Engineer: The target is the bacterial molybdopterin synthase sulfur carrier subunit.

Target sequence: MNINVLYFASLADEANCQQEQVTLAPDTSLAQLYEQLRDKHHFSRPQADLRVAVNDYFAKWDDPINDGDSVVFITPVAGG

Starting nanobody: EVQLVESGGGLVQAGGSLRLSCVASGINVGTKVMAWYRQPPGNERDWVATIFKEYIDYADSVKGRFTVSRDNAKNTLYLQMNSLEPEDTATYYCWDHRNNIWGQGTLVTVSS

Structure prediction before any mutation:
């Protein structure tokens, strides 16, 4: 399945991009997605420091991902 | 159907200010992940800023000079641009992340 990922703040800096399209195995969770991207980009922030939203709604880390989903990782301590 | 329409671009001297507007229909800007991008002449689109609820993030090149805001009653996203430099010359686009919808763009030209 293919999804569109958007990064906030230091995650975007570490990924060298603000967004990217990601191909996932079926039944991949949001937690598994973040850990795969963390390994790929060497993100310094653990999952516990972040919030995640899917299709404009805050989501839980154990939530499933569907093909075409829009996922954003947010660093809330960076301030608004 | 989702539409985004940018306006407010124009010619401005360096050090000047402009406010861009992005009027949306078919979506509610107050609840969406929205962004501003810009495309300098002959270059690719560059990220400028992202807003989602109370979370706002800016590109380093515009921090302290640009401010994103919105008016939910008018369903409008704003980009206030201060202390403009010639390097800010670009076509500015608003973007709806989930729908992958872009506006038509508004041209900003900053002269020295």
């Amino acid at each position: 399945m293919n999804i569109n990922v958007l990064y906030f703040a230091s995650l975007a800096d570490e990924a060298n991009c603000q967004q990217e399209q990601v191909t996932l195995a079926p039944d991949t969770s949001l937690a598994q997605l973040y850990e795969q991207l963390r390994d790929k980009h060497h993100f310094s922030r653990p999952q516990a420091d972040l919030r995640v939203a899917v299709n404009d709604y805050f989501a839980k880390w154990d939530d499933p991902i569907n093909d075409g989903d829009s996922v954003v990782f947010i660093t809330p301590v960076a301030g608004g | 159907e989702v539409q985004l329409v940018e306006s407010g671009g124009g010619l401005v001297q360096a050090g000047g200010s402009l406010r861009l507007s992005c009027v949306a229909s078919g979506i509610n800007v107050g609840t969406k992940v929205m962004a501003w991008y810009r495309q300098p002449p002959g270059n690719e689109r560059d990220w400028v800023a992202t807003i989602f609820k109370e979370y706002i993030d800016y590109a380093d090149s515009v921090k302290g000079r640009f401010t994103v805001s919105r008016d939910n009653a008018k369903n409008t996203l704003y980009l206030q641009m201060n202390s403009l430099e010639p390097e800010d010359t670009a076509t500015y686009y608003c973007w709806d992340h989930r729908n992958n919808i872009w506006g038509q763009g508004t041209l900003v030209t900053v002269s020295s």

All structures and binding outcomes discussed here are computed predictions, not measurements.

Does I56L+R98E outperform the starting design at binding?

Analyst: No, it is predicted to underperform by a wide margin. Binder Arg98, in CDR3, hydrogen-bonds to the backbone of target Asn55 and lies against target Asp56 and Ser70, while binder Ile56 in CDR2 only grazes target Phe8 (numbering is sequential along each chain). The variant cannot be placed reliably. Glutamate may be repelled by Asp56, but neither replacement is isolated.

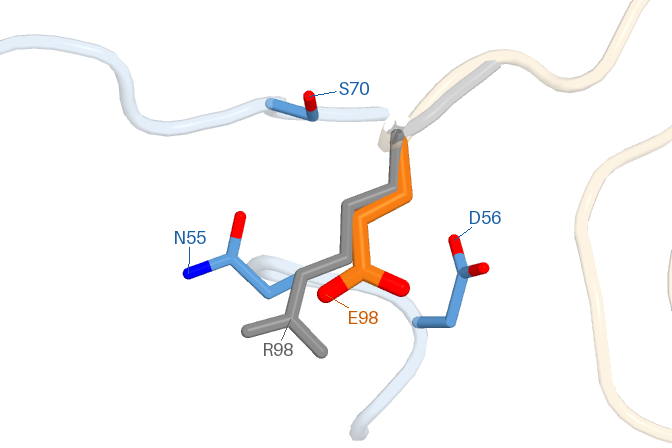
R98E is shown with the old side chain gray, the new one orange, and target Asn55, Asp56 and Ser70 blue. Dashes in these pictures mark polar contacts in a single prediction; the description keeps to bonds found in a majority of the models.

Engineer: What is the expected outcome of F52Y+R98K relative to the running best?

Analyst: Binding is likely much impaired, with no dependable arrangement on the target. Binder Phe52, in CDR2, sits among target Ala53, Asp56, Phe58 and Ile74, a mostly nonpolar patch that may not suit an added hydroxyl. Lysine keeps the charge at binder position 98 but lacks arginine's flat hydrogen-bonding head.

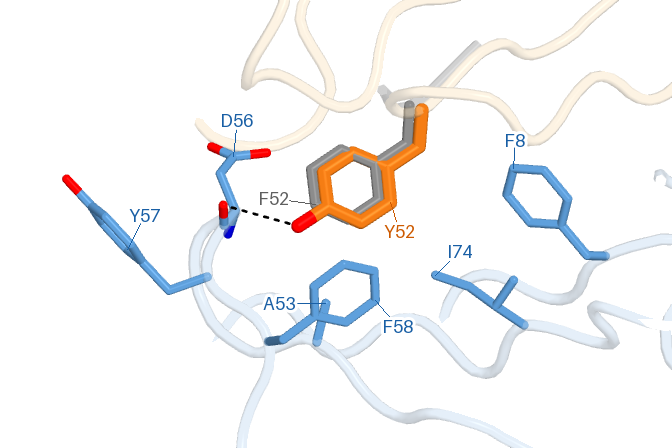
F52Y is shown among target Phe8, Ala53, Asp56, Phe58 and Ile74.

Engineer: Does T31K+H97D gain or lose affinity?

Analyst: It loses a great deal of predicted affinity. Binder Thr31, in CDR1, only brushes target Asp56, whereas binder His97 in CDR3 rests on target Leu6 and Ser70. The new contacts are uncertain, but burying a carboxylate against leucine could be costly.

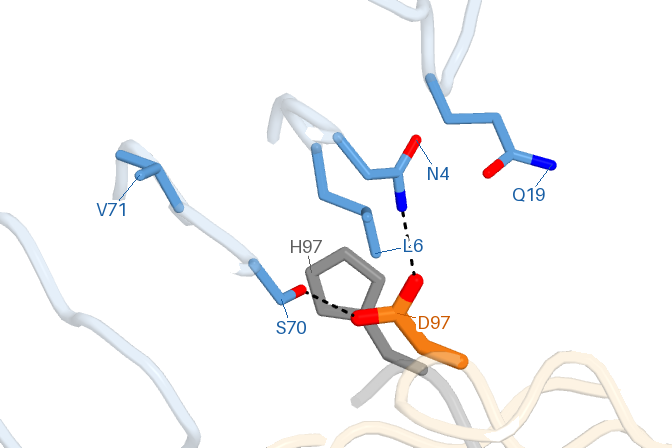
H97D is shown near target Asn4, Leu6 and Ser70.

Engineer: Would you expect T50G+Y55P to help the binder engage?

Analyst: No, it should hinder engagement severely, and no clear binding mode is predicted. In CDR2, binder Thr50 touches target Phe8, and binder Tyr55 spans target Phe8, Phe58, Ile74 and Pro76. Both replacements remove contact surface, and glycine's flexibility and proline's constraint might also reshape the loop.

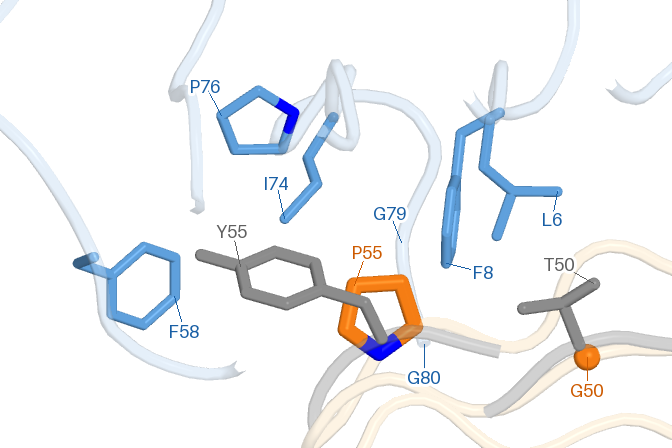
Y55P and T50G are laid onto the earlier design's pose, near target Phe8, Phe58, Ile74 and Pro76.

Engineer: Does E54Q+R98N outperform the running best?

Analyst: No, it is predicted to underperform, and its placement is uncertain. Binder Glu54, in CDR2, has only a glancing contact with target Gly80. Asparagine at binder position 98 is short and neutral, so it may not reproduce arginine's contacts with target Asn55, Asp56 and Ser70.

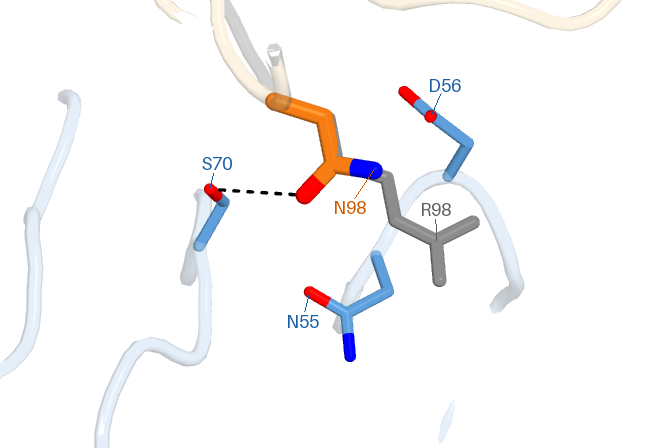
R98N is shown beside target Asn55, Asp56 and Ser70.

Engineer: Report the expected outcome of I56W+D57R.

Analyst: Binding is likely far weaker. Binder Asp57, in CDR2, lies against target Phe8 and Ala9 and hydrogen-bonds to the Ala9 backbone. Arginine is poorly suited to accepting that bond, and tryptophan adds bulk where binder Ile56 hardly reaches the target. Without a reliable complex, both explanations are tentative.

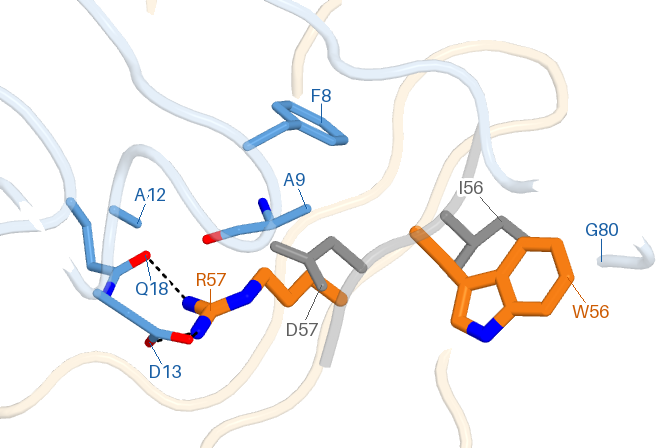
D57R and I56W are shown near target Phe8, Ala9 and Asp13.

Engineer: Does affinity rise or fall with K32R+V33W?

Analyst: Predicted affinity falls sharply, and the variant has no trustworthy fit. Both CDR1 positions hold target Asp56 in the running best, Lys32 through a salt bridge and Val33 through a backbone hydrogen bond. Arginine retains the charge but changes the geometry, and tryptophan may be too large.

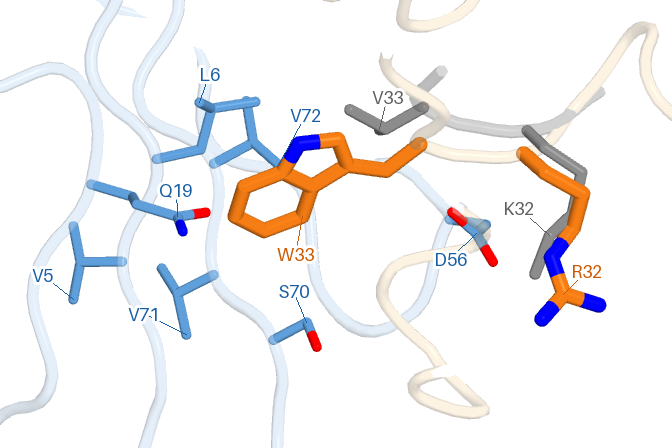
V33W and K32R are shown near target Leu6, Asp56 and Val72.

Engineer: Should T50A+R98L help engagement?

Analyst: No, it is expected to hinder it. Binder Ala50 still meets target Phe8, but binder Leu98 touches only target Asp56, without arginine's backbone bond to Asn55. Binder Val33 loses its bond to Asp56, and binder Tyr55 and Asp57 leave Phe8. New contacts from binder Val33, Tyr37 and Trp47, to target Phe8, Gln18 and Ala9 respectively, apparently do not compensate.

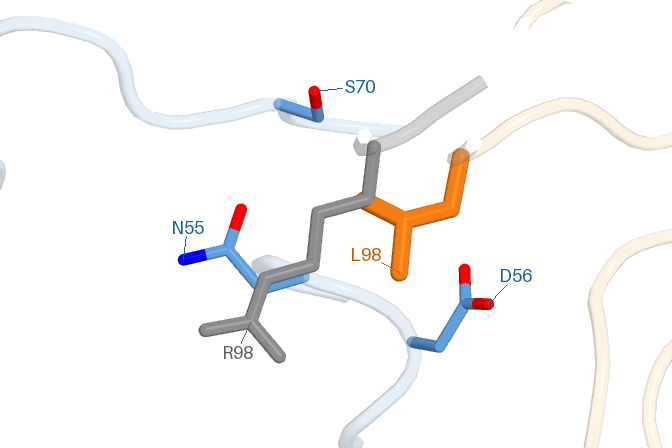
R98L is shown beside target Asn55, Asp56 and Ser70.

Engineer: Does Y55L+D57W bind better than the running best?

Analyst: No, it is predicted to do far worse, with its position unresolved. Leucine may not cover the nonpolar target patch beneath binder Tyr55, and tryptophan probably forfeits binder Asp57's bond to the backbone of target Ala9.

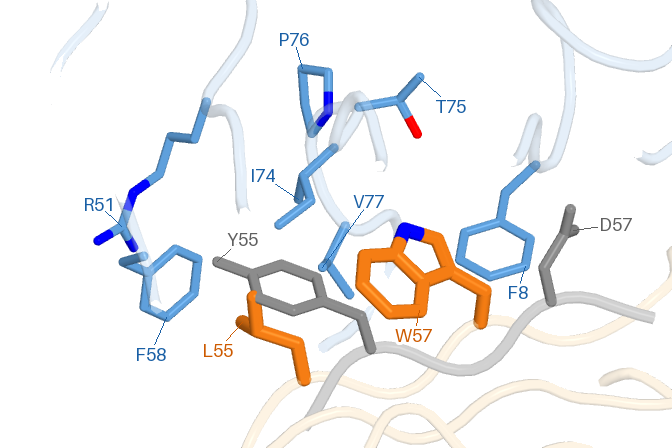
Y55L and D57W are shown near target Phe8, Phe58, Ile74 and Pro76.

Engineer: What outcome is expected for K53A+H97F?

Analyst: Binding is likely much improved, and this becomes the running best. Binder Phe97 keeps histidine's contacts with target Leu6 and Ser70 and extends along the strand to Asn4 and Val5. A larger, nonpolar ring plausibly covers that surface better. In CDR2, binder Ala53 still touches target Phe58, while binder Glu54 gains a salt bridge to target Arg51 and binder Tyr55 settles against the same arginine. Removing lysine's charge may encourage that pairing, although this step cannot divide the credit.

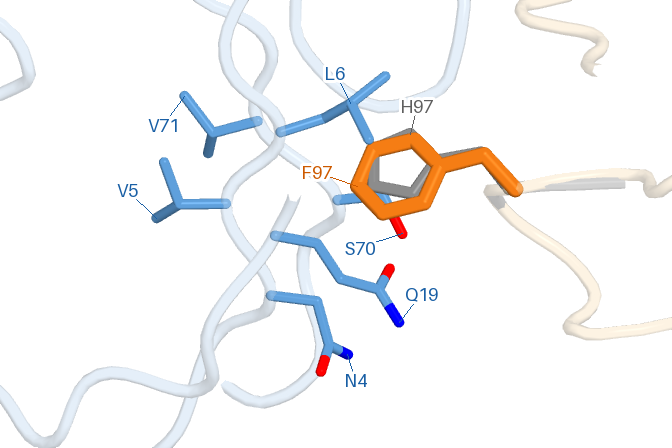
H97F is shown with target Asn4, Val5, Leu6 and Ser70.

Engineer: With K53A+H97F carried forward, does Y55F+R98E gain or lose affinity?

Analyst: It loses predicted affinity. Binder Phe55 keeps the nonpolar contacts but loses tyrosine's hydrogen bond to target Arg51, and binder Glu54's salt bridge goes too. Binder Glu98 still touches target Asn55 and Ser70, but lacks the backbone bond and brings negative charge near target Asp56. Either replacement could account for the loss.

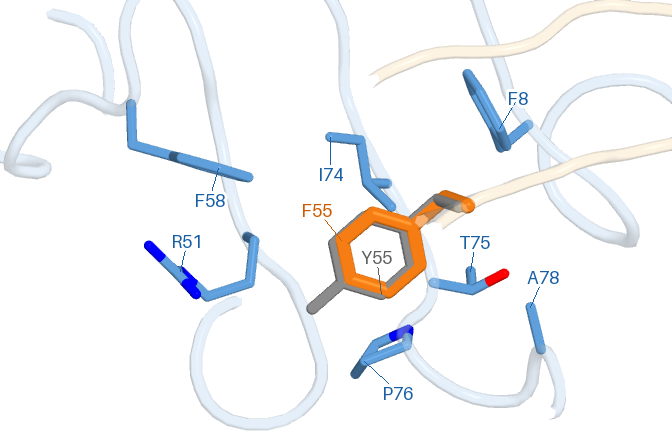
Y55F is shown near target Phe8, Arg51, Phe58 and Ile74.

Engineer: Would T31L+D57E help the binder engage?

Analyst: No, the prediction is weaker engagement. Binder Leu31 skims target Asp56 just as threonine does. Binder Glu57 stays against target Phe8 and Ala9 but loses the backbone hydrogen bond, suggesting that aspartate's shorter reach matters.

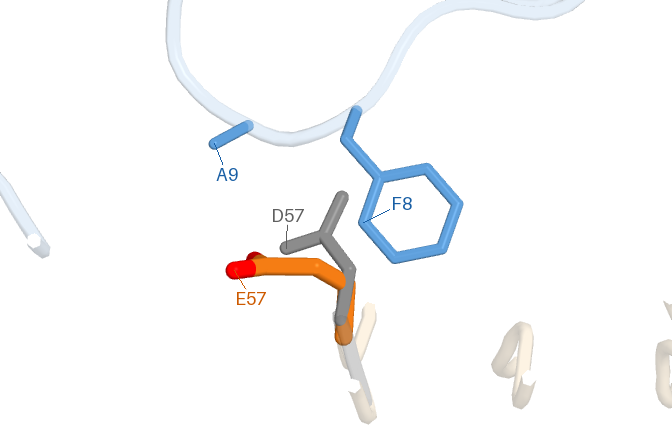
D57E is shown beside target Phe8 and Ala9.

Engineer: Does K32S+V33T outperform the running best?

Analyst: Yes, it is predicted to outperform it, and both replacements carry forward. Binder Ser32 gives up the salt bridge to target Asp56. Binder Thr33 keeps the backbone bond to Asp56, adds another hydrogen bond to it, and touches target Leu6 and Val72. Threonine's hydroxyl and methyl seem suited to this border between polar and nonpolar surface, though its effect is not isolated.

Binder Thr50, Phe52 and Phe97 also gain contacts with target Leu6, Phe8 and Val72, respectively. Binder Arg98 loses its backbone bond and now touches only target Asn55, so its original contacts appear not to be indispensable.

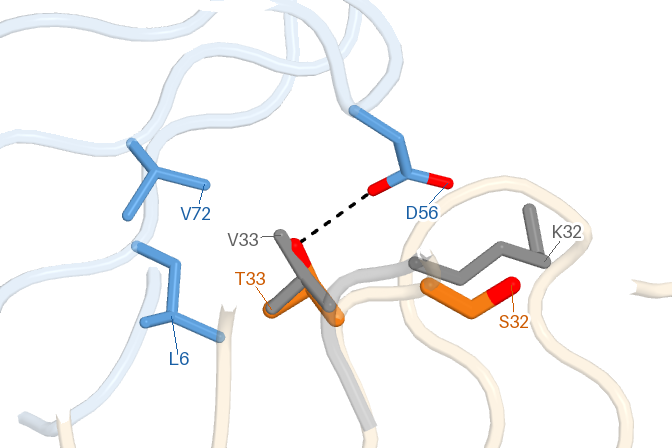
V33T and K32S are shown with target Leu6, Asp56 and Val72.

Engineer: Report the expected outcome of F52L+F97W against this running best.

Analyst: Binding is likely much impaired, and no reliable complex emerges. Binder Phe52 covers target Phe8, Ala53, Asp56, Phe58 and Ile74, where leucine may leave gaps. Binder Phe97 fits against target Asn4, Val5, Leu6, Ser70 and Val72, where tryptophan may be too bulky.

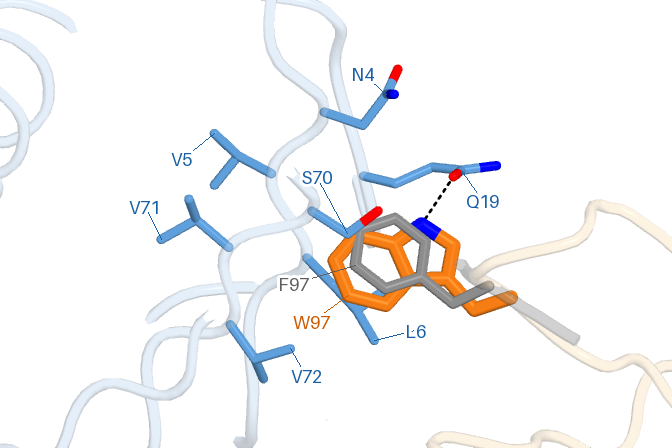
F97W is shown near target Asn4, Val5, Leu6, Ser70 and Val72.

Engineer: Does T50F+R98H gain or lose affinity?

Analyst: It suffers a large loss of predicted affinity. Binder Phe50 reaches target Gln18 as well as Leu6 and Phe8, and binder His98 hydrogen-bonds to target Asn55 and Ser70. However, binder Thr33 leaves Leu6 and binder Phe52 leaves Phe8. The ring at position 50 may displace its neighbours, but the contacts alone do not explain so large a loss.

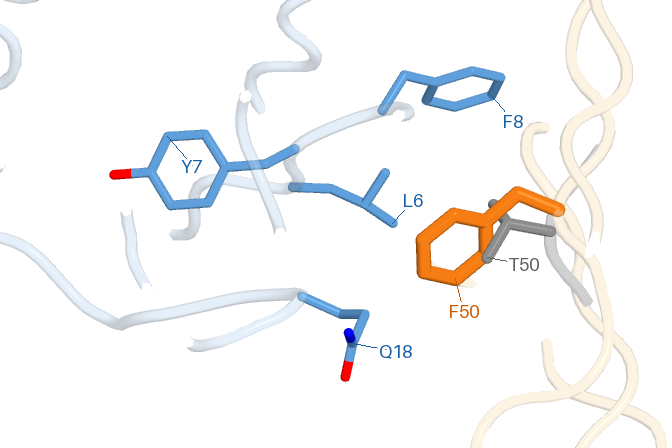
T50F is shown near target Leu6, Phe8 and Gln18.

Engineer: Would you expect Y55E+F97Y to help engagement?

Analyst: No, it is expected to hinder it severely, leaving the binder's placement in doubt. Glutamate at binder position 55 might pair with target Arg51, but lacks a ring to cover target Phe8, Phe58, Ile74 and Pro76. Binder Tyr97 adds a hydroxyl that may be hard to accommodate against the target's strands.

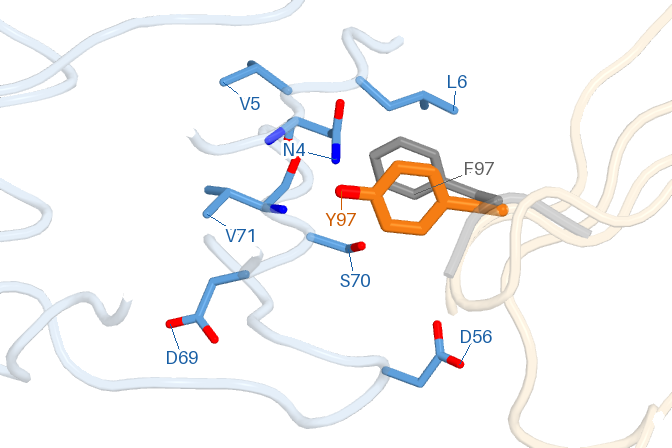
F97Y is laid onto the earlier design's pose, near target Asn4, Val5, Leu6 and Ser70.

Engineer: Which design is best overall?

Analyst: The one carrying K32S+V33T+K53A+H97F, which is predicted to bind far better than the start, with a confidently modelled interface.

Final sequence: EVQLVESGGGLVQAGGSLRLSCVASGINVGTSTMAWYRQPPGNERDWVATIFAEYIDYADSVKGRFTVSRDNAKNTLYLQMNSLEPEDTATYYCWDFRNNIWGQGTLVTVSS

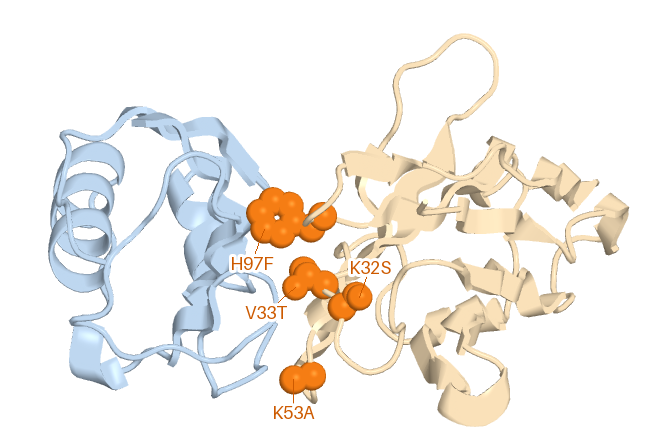
The final complex is shown with the target pale blue, the binder pale orange, and the side chains that differ from the start as orange spheres.

Engineer: What does this target want from a binder?

Analyst: The predictions favor aromatic cover for its nonpolar face: binder Phe52 and Tyr55 over target Phe8, Phe58 and Ile74, and binder Phe97 over target Leu6 and Val72, with a compact Thr50 in the binder alongside. Around these, they favor binder Thr33 bonding to target Asp56, binder Asp57 to the backbone of target Ala9, and binder Glu54 and Tyr55 to target Arg51, with small neutral residues at binder positions 32 and 53.

They disfavor bulky rings at binder positions 33 and 50, longer side chains at 57, loss of the ring at 52 or 55, added hydroxyls at 52 or 97, and acids at 97 or 98. Every variant replacing binder Arg98 is predicted to be weaker. Because all replacements come in pairs, these preferences for individual positions remain inferences.